Interviewer: What surface does this nanobody cover on its target, a DUF6881 domain-containing protein?

The target is: MNFIRVNWKHDLPSEPTTIYSEVDDSGWELRKVEVFANGAMGYASKLKSAGGTGLSKEPLPSLNEIAIDPQFDPVVISPDDFERIWKTAAS

The starting binder is: QVQLQESGGGLVEAGGSLRLSCLGSGLISSFVSVGWFRQAPGKEREFVASIIIEGGRTNYADSVKGRFTISRDNAKNTVYLQMSSLKPEDTAVYYCAGPKSDLLYVWGQGTQVTVSS

Designer: It covers a patch of hydrophobic strand residues, along with nearby loops rich in acidic side chains. The structures and every effect on binding are computed predictions, not measurements.

Interviewer: Each trial alters the template, meaning the best design so far. In CDR3, Leu103 rests against target Val6, Ile19, Ile66 and Phe72. How does binding shift, if at all, with L103I?

Designer: It isn't predicted to shift. Isoleucine trades target Val6 and Ile19 for Leu60 and Pro61, apparently an even hydrophobic exchange.

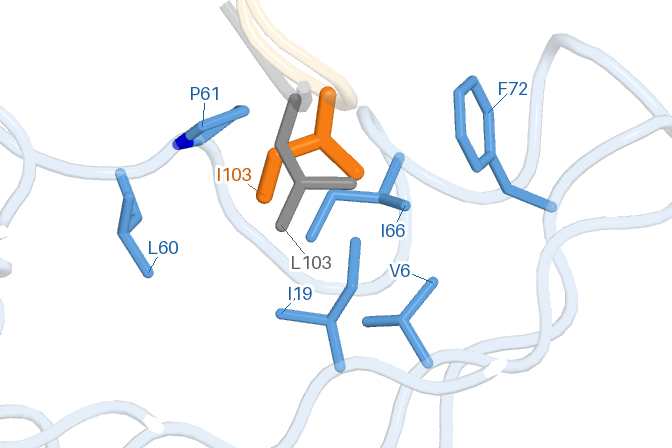
L103I, old side chain gray and new orange, with target Val6, Ile19, Leu60, Pro61, Ile66 and Phe72 in blue. Throughout, dashed lines are the polar contacts of just the one model drawn; only those that persist from model to model count as bonds in the text.

Interviewer: CDR3's Asp102 forms a salt bridge with target Lys32 but lies near Glu34. Does D102S improve complementarity?

Designer: No, predicted binding is about unchanged. Serine only grazes the target, so perhaps losing the repulsion offsets losing the bridge.

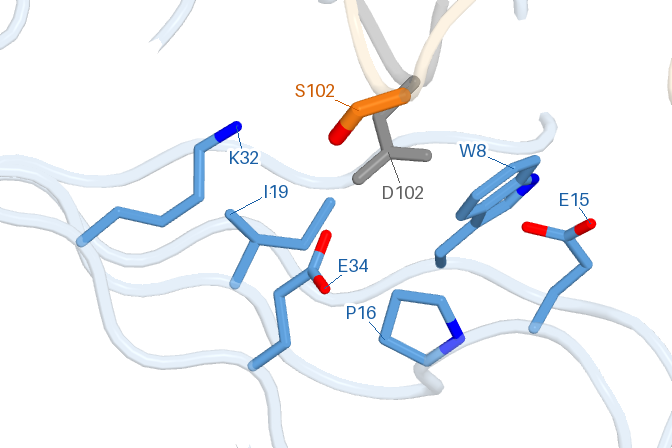
D102S with target Trp8, Ile19, Lys32 and Glu34.

Interviewer: CDR3's Tyr105 lies against target Asp69 and Phe72, hydrogen-bonding to the aspartate. What's the effect of Y105K?

Designer: Neutral, by prediction. Lysine forms a salt bridge with Asp69, plausibly compensating for the ring, and binder Leu104 picks up target Pro61.

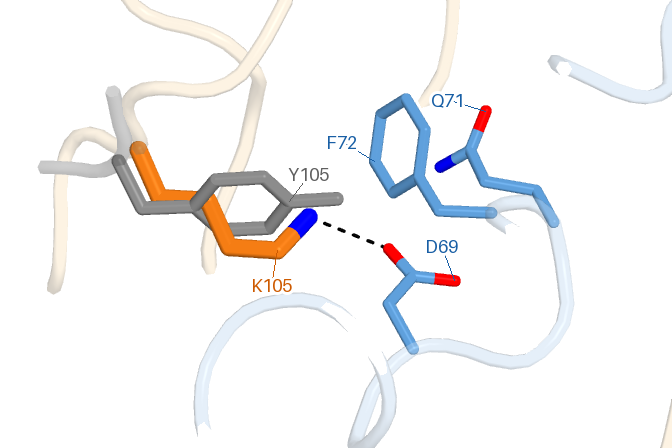
Y105K with target Asp69, Gln71 and Phe72.

Interviewer: Ile52, in CDR2, makes no consistent contact with the target. Is I52V an upgrade?

Designer: No, more of a predicted sidegrade. Valine makes none either, which probably explains it.

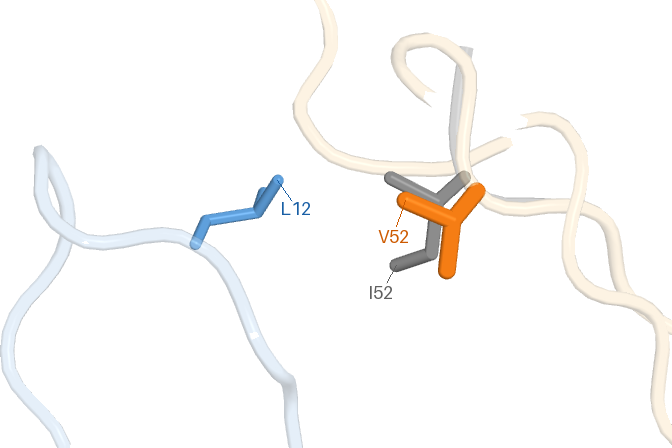
I52V with target Leu12.

Interviewer: How does binding shift with Y105F, given tyrosine's hydrogen bond to target Asp69?

Designer: It's predicted to shift downward. The ring still meets target Asp69 and Phe72, so the missing hydroxyl and its bond are the likely cost.

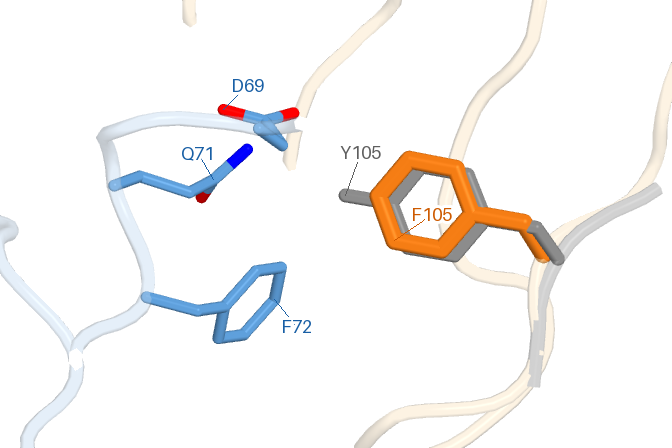
Y105F with target Asp69, Gln71 and Phe72.

Interviewer: Ser33, in CDR1, hydrogen-bonds to target Gln71. Does S33R improve the fit?

Designer: No, predicted binding worsens sharply. The complex can't be modelled reliably, so there are no contacts to interpret. Arginine may be too large for the space.

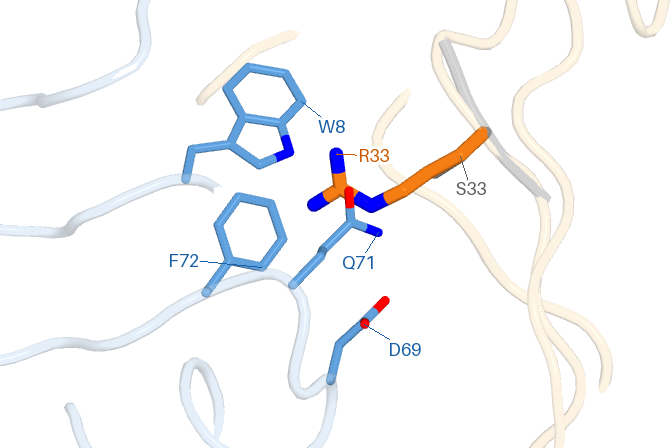
S33R, laid onto the template's pose, with target Trp8, Asp69, Gln71 and Phe72.

Interviewer: CDR2's Arg57 forms a salt bridge with target Asp11. What's the effect of R57K?

Designer: Positive, as computed, and this becomes the template. Lysine makes the same bridge, so the contacts don't explain the gain.

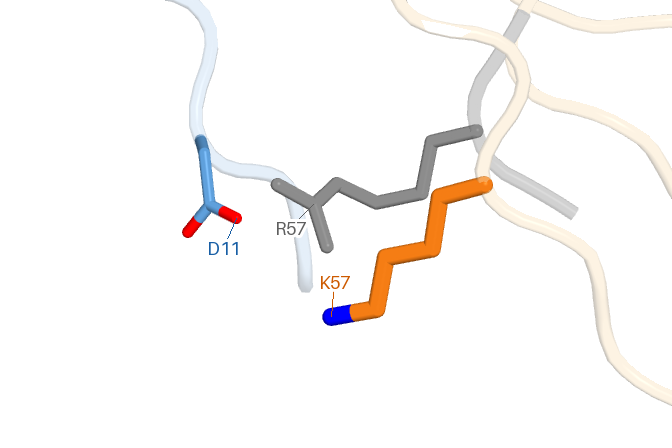
R57K with target Asp11.

Interviewer: CDR1's Val32 sits against target Trp8 and Glu15. Is V32R an upgrade?

Designer: No, a large predicted downgrade, with no trustworthy placement of the binder. Arginine's bulk may outweigh any attraction to the glutamate.

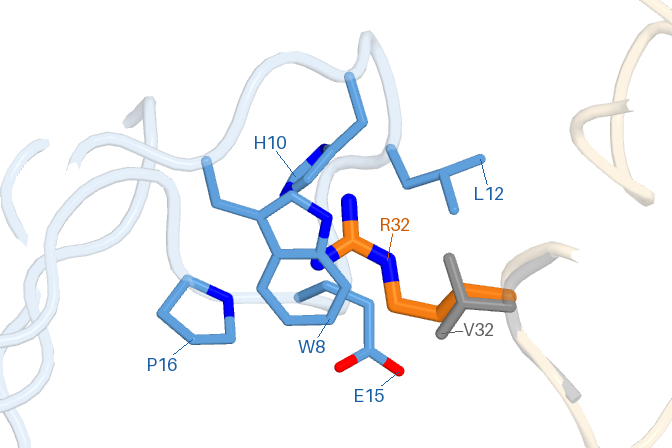
V32R, laid onto the template's pose, with target Trp8, Leu12 and Glu15.

Interviewer: CDR3's Leu104 leans on target Glu58. Can you tell me how binding shifts with L104R?

Designer: It's expected to stay about level. Arginine adds a salt bridge to Glu58, but the binder repositions. Among other changes, its Ser50 hydrogen-bonds to target Asp69, its Glu54 nears the like-charged target Glu15, and its Leu103 loses target Ile19. Gains and losses seem to cancel.

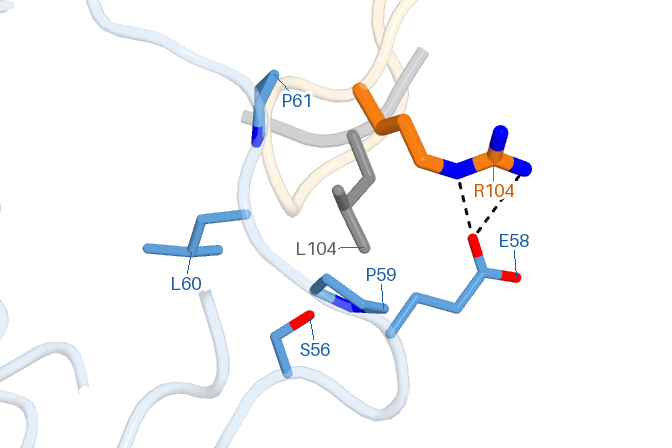
L104R with target Glu58, Pro59 and Pro61.

Interviewer: On the Lys57 template, Tyr105 still bonds to target Asp69 and touches Phe72. Does Y105F improve complementarity here?

Designer: No, modelled binding worsens. The ring contacts again survive without the hydrogen bond, suggesting that the bond matters.

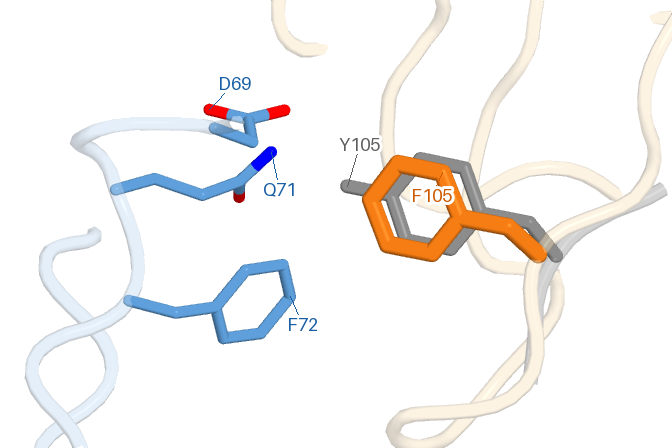
Y105F with target Asp69, Gln71 and Phe72.

Interviewer: And the effect of Y105S, replacing that same ring beside target Asp69 and Phe72?

Designer: Negative, in the prediction. Serine has a hydroxyl but holds no lasting contact. It is probably too short to reach Asp69 as tyrosine and lysine do.

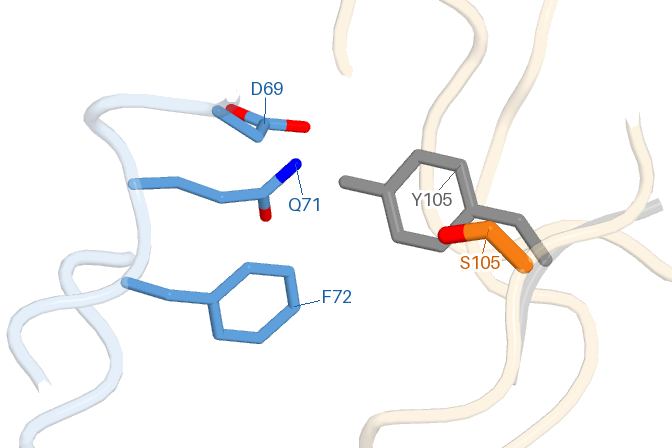
Y105S with target Asp69, Gln71 and Phe72.

Interviewer: In this template, Asp102 only brushes target Lys32. Is D102W an upgrade?

Designer: No, a steep computed downgrade. Tryptophan settles against target Val6, Trp8, Ile19 and Phe72, but binder Leu103 loses Val6 and Ile19 while gaining Pro61, and binder Val32 loses target Glu15. The big ring appears to displace a neighbor that already fills that patch.

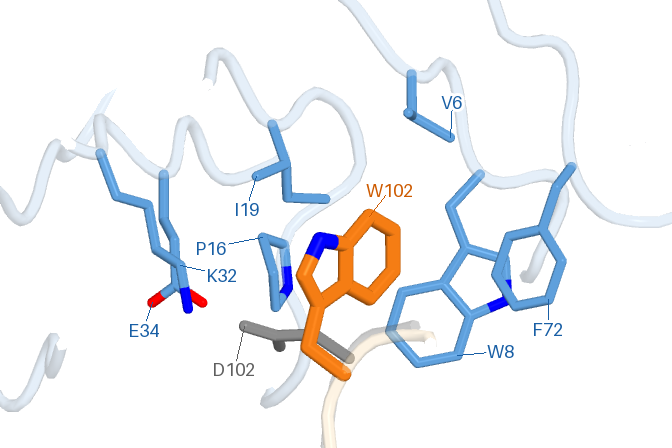
D102W with target Val6, Trp8, Ile19 and Phe72.

Interviewer: Returning to Leu104, against target Glu58, how does binding shift with L104K?

Designer: Downward, by prediction, although binder Ile52 gains target His10. Lysine merely skims target Glu58 and Pro59, seemingly giving up leucine's packing without gaining arginine's salt bridge.

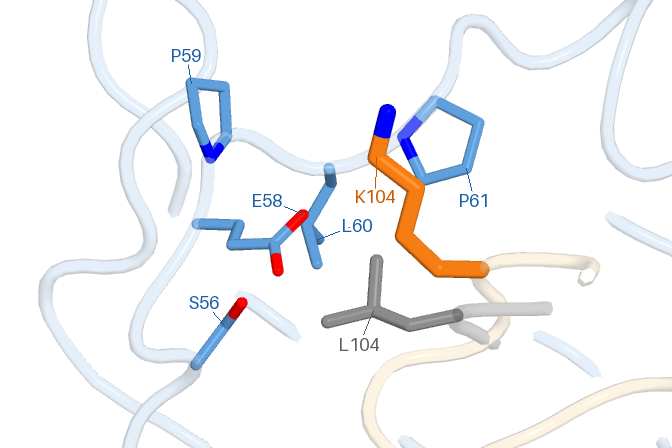
L104K with target Glu58, Pro59 and Pro61.

Interviewer: Leu103 still contacts target Val6, Ile19, Ile66 and Phe72. Does L103I improve the fit on this template?

Designer: No, expected binding is much the same. Isoleucine exchanges Val6 and Ile19 for target Leu60, while binder Asp102 and Leu104 gain target Trp8 and Pro61, respectively. Either aliphatic shape seems acceptable.

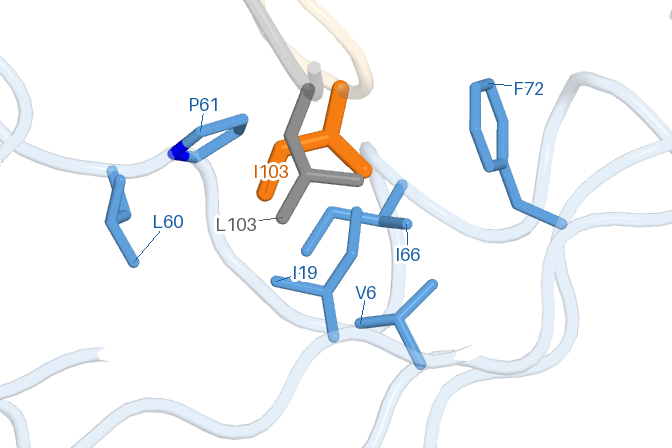
L103I with target Val6, Ile19, Leu60, Ile66 and Phe72.

Interviewer: What's the effect of V32H, where valine touches target Trp8 and Glu15?

Designer: Negative, as modelled. Histidine keeps both, adds target Leu12 and hydrogen-bonds to Glu15, so the contacts don't account for the loss. Taken with arginine, it hints that larger polar residues suit this spot poorly.

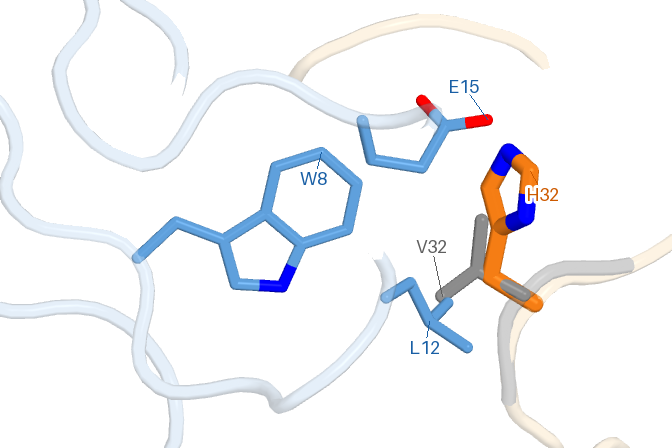
V32H with target Trp8, Leu12 and Glu15.

Interviewer: CDR3's Pro99 hardly reaches target Trp8. Is P99L an upgrade?

Designer: Yes, a predicted upgrade, and the swap joins R57K in the template. Leucine nestles against target Trp8 and Phe72, and binder Leu104 gains target Pro61. Covering those aromatic rings probably outweighs two losses: binder Ser33's bond to target Gln71 and binder Tyr105's contact with Phe72.

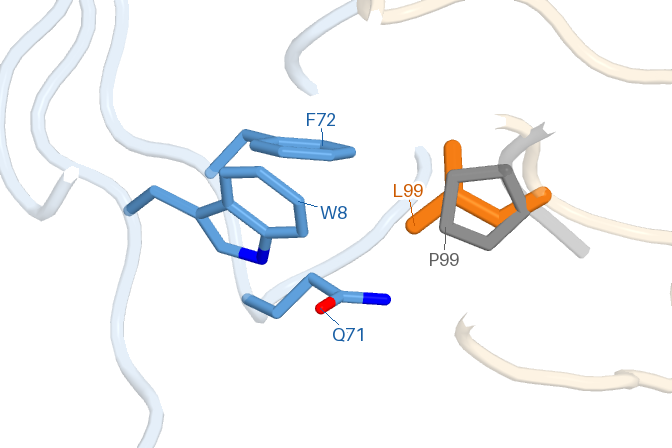
P99L with target Trp8, Gln71 and Phe72.

Interviewer: Binder Ile52 now touches target Leu12. How does binding shift with I52F?

Designer: It's predicted to shift upward, so the swap is kept. Phenylalanine holds Leu12 and adds target His10 and Gln71, its broader ring likely spanning loops that the smaller side chains can't.

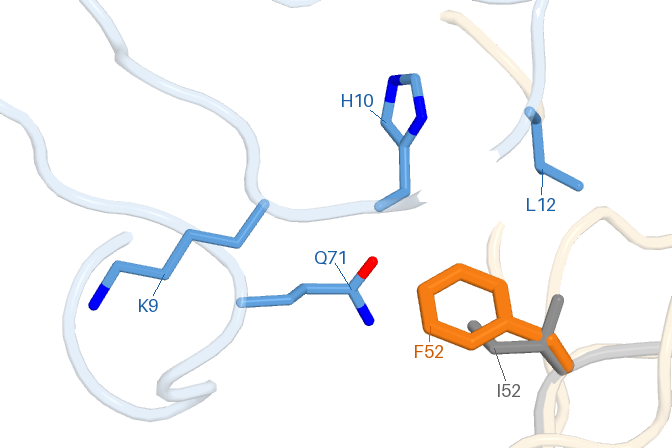
I52F with target His10, Leu12 and Gln71.

Interviewer: Which design is best overall?

Designer: R57K/P99L/I52F, predicted to bind far better than the start. Its interface is modelled with confidence, with Ser33's hydrogen bond and Tyr105's contact with target Phe72 both restored.

Its sequence is: QVQLQESGGGLVEAGGSLRLSCLGSGLISSFVSVGWFRQAPGKEREFVASIFIEGGKTNYADSVKGRFTISRDNAKNTVYLQMSSLKPEDTAVYYCAGLKSDLLYVWGQGTQVTVSS

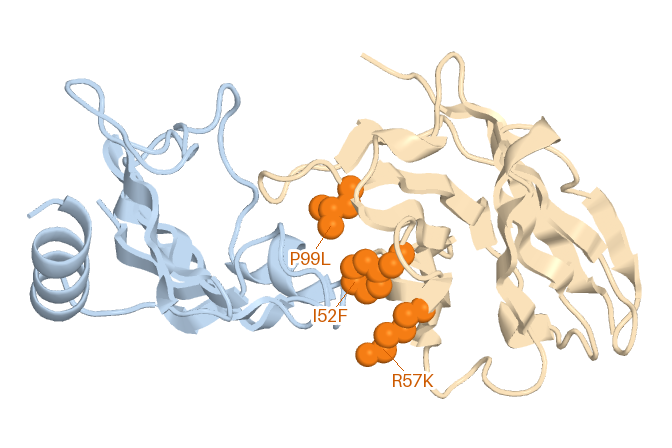
The whole complex, target pale blue and binder pale orange, with the R57K/P99L/I52F side chains as orange spheres.

Interviewer: So what does this target want from a binder?

Designer: The predictions favor medium-sized hydrophobic side chains over the strands: leucine at binder position 99 against target Trp8 and Phe72, leucine or isoleucine at 103, and compact valine at 32. Around them, they favor phenylalanine at 52, reaching target His10, Leu12 and Gln71. Framework Phe37 and Phe47 cover target Ile68, Asp69 and Pro70, though no swap tests them.

For the acidic loops, they favor lysine over arginine at binder position 57, facing target Asp11, and a long donor at 105, tyrosine or lysine, that reaches target Asp69. Position 104 accepts leucine or arginine beside target Glu58.

They argue against arginine at binder positions 32 and 33, histidine at 32, tryptophan at 102, lysine at 104, and losing the polar link at 105. On this surface, extra positive charge or extra contacts alone don't ensure better predicted binding, so choose side chains that reach their partners without crowding their neighbors.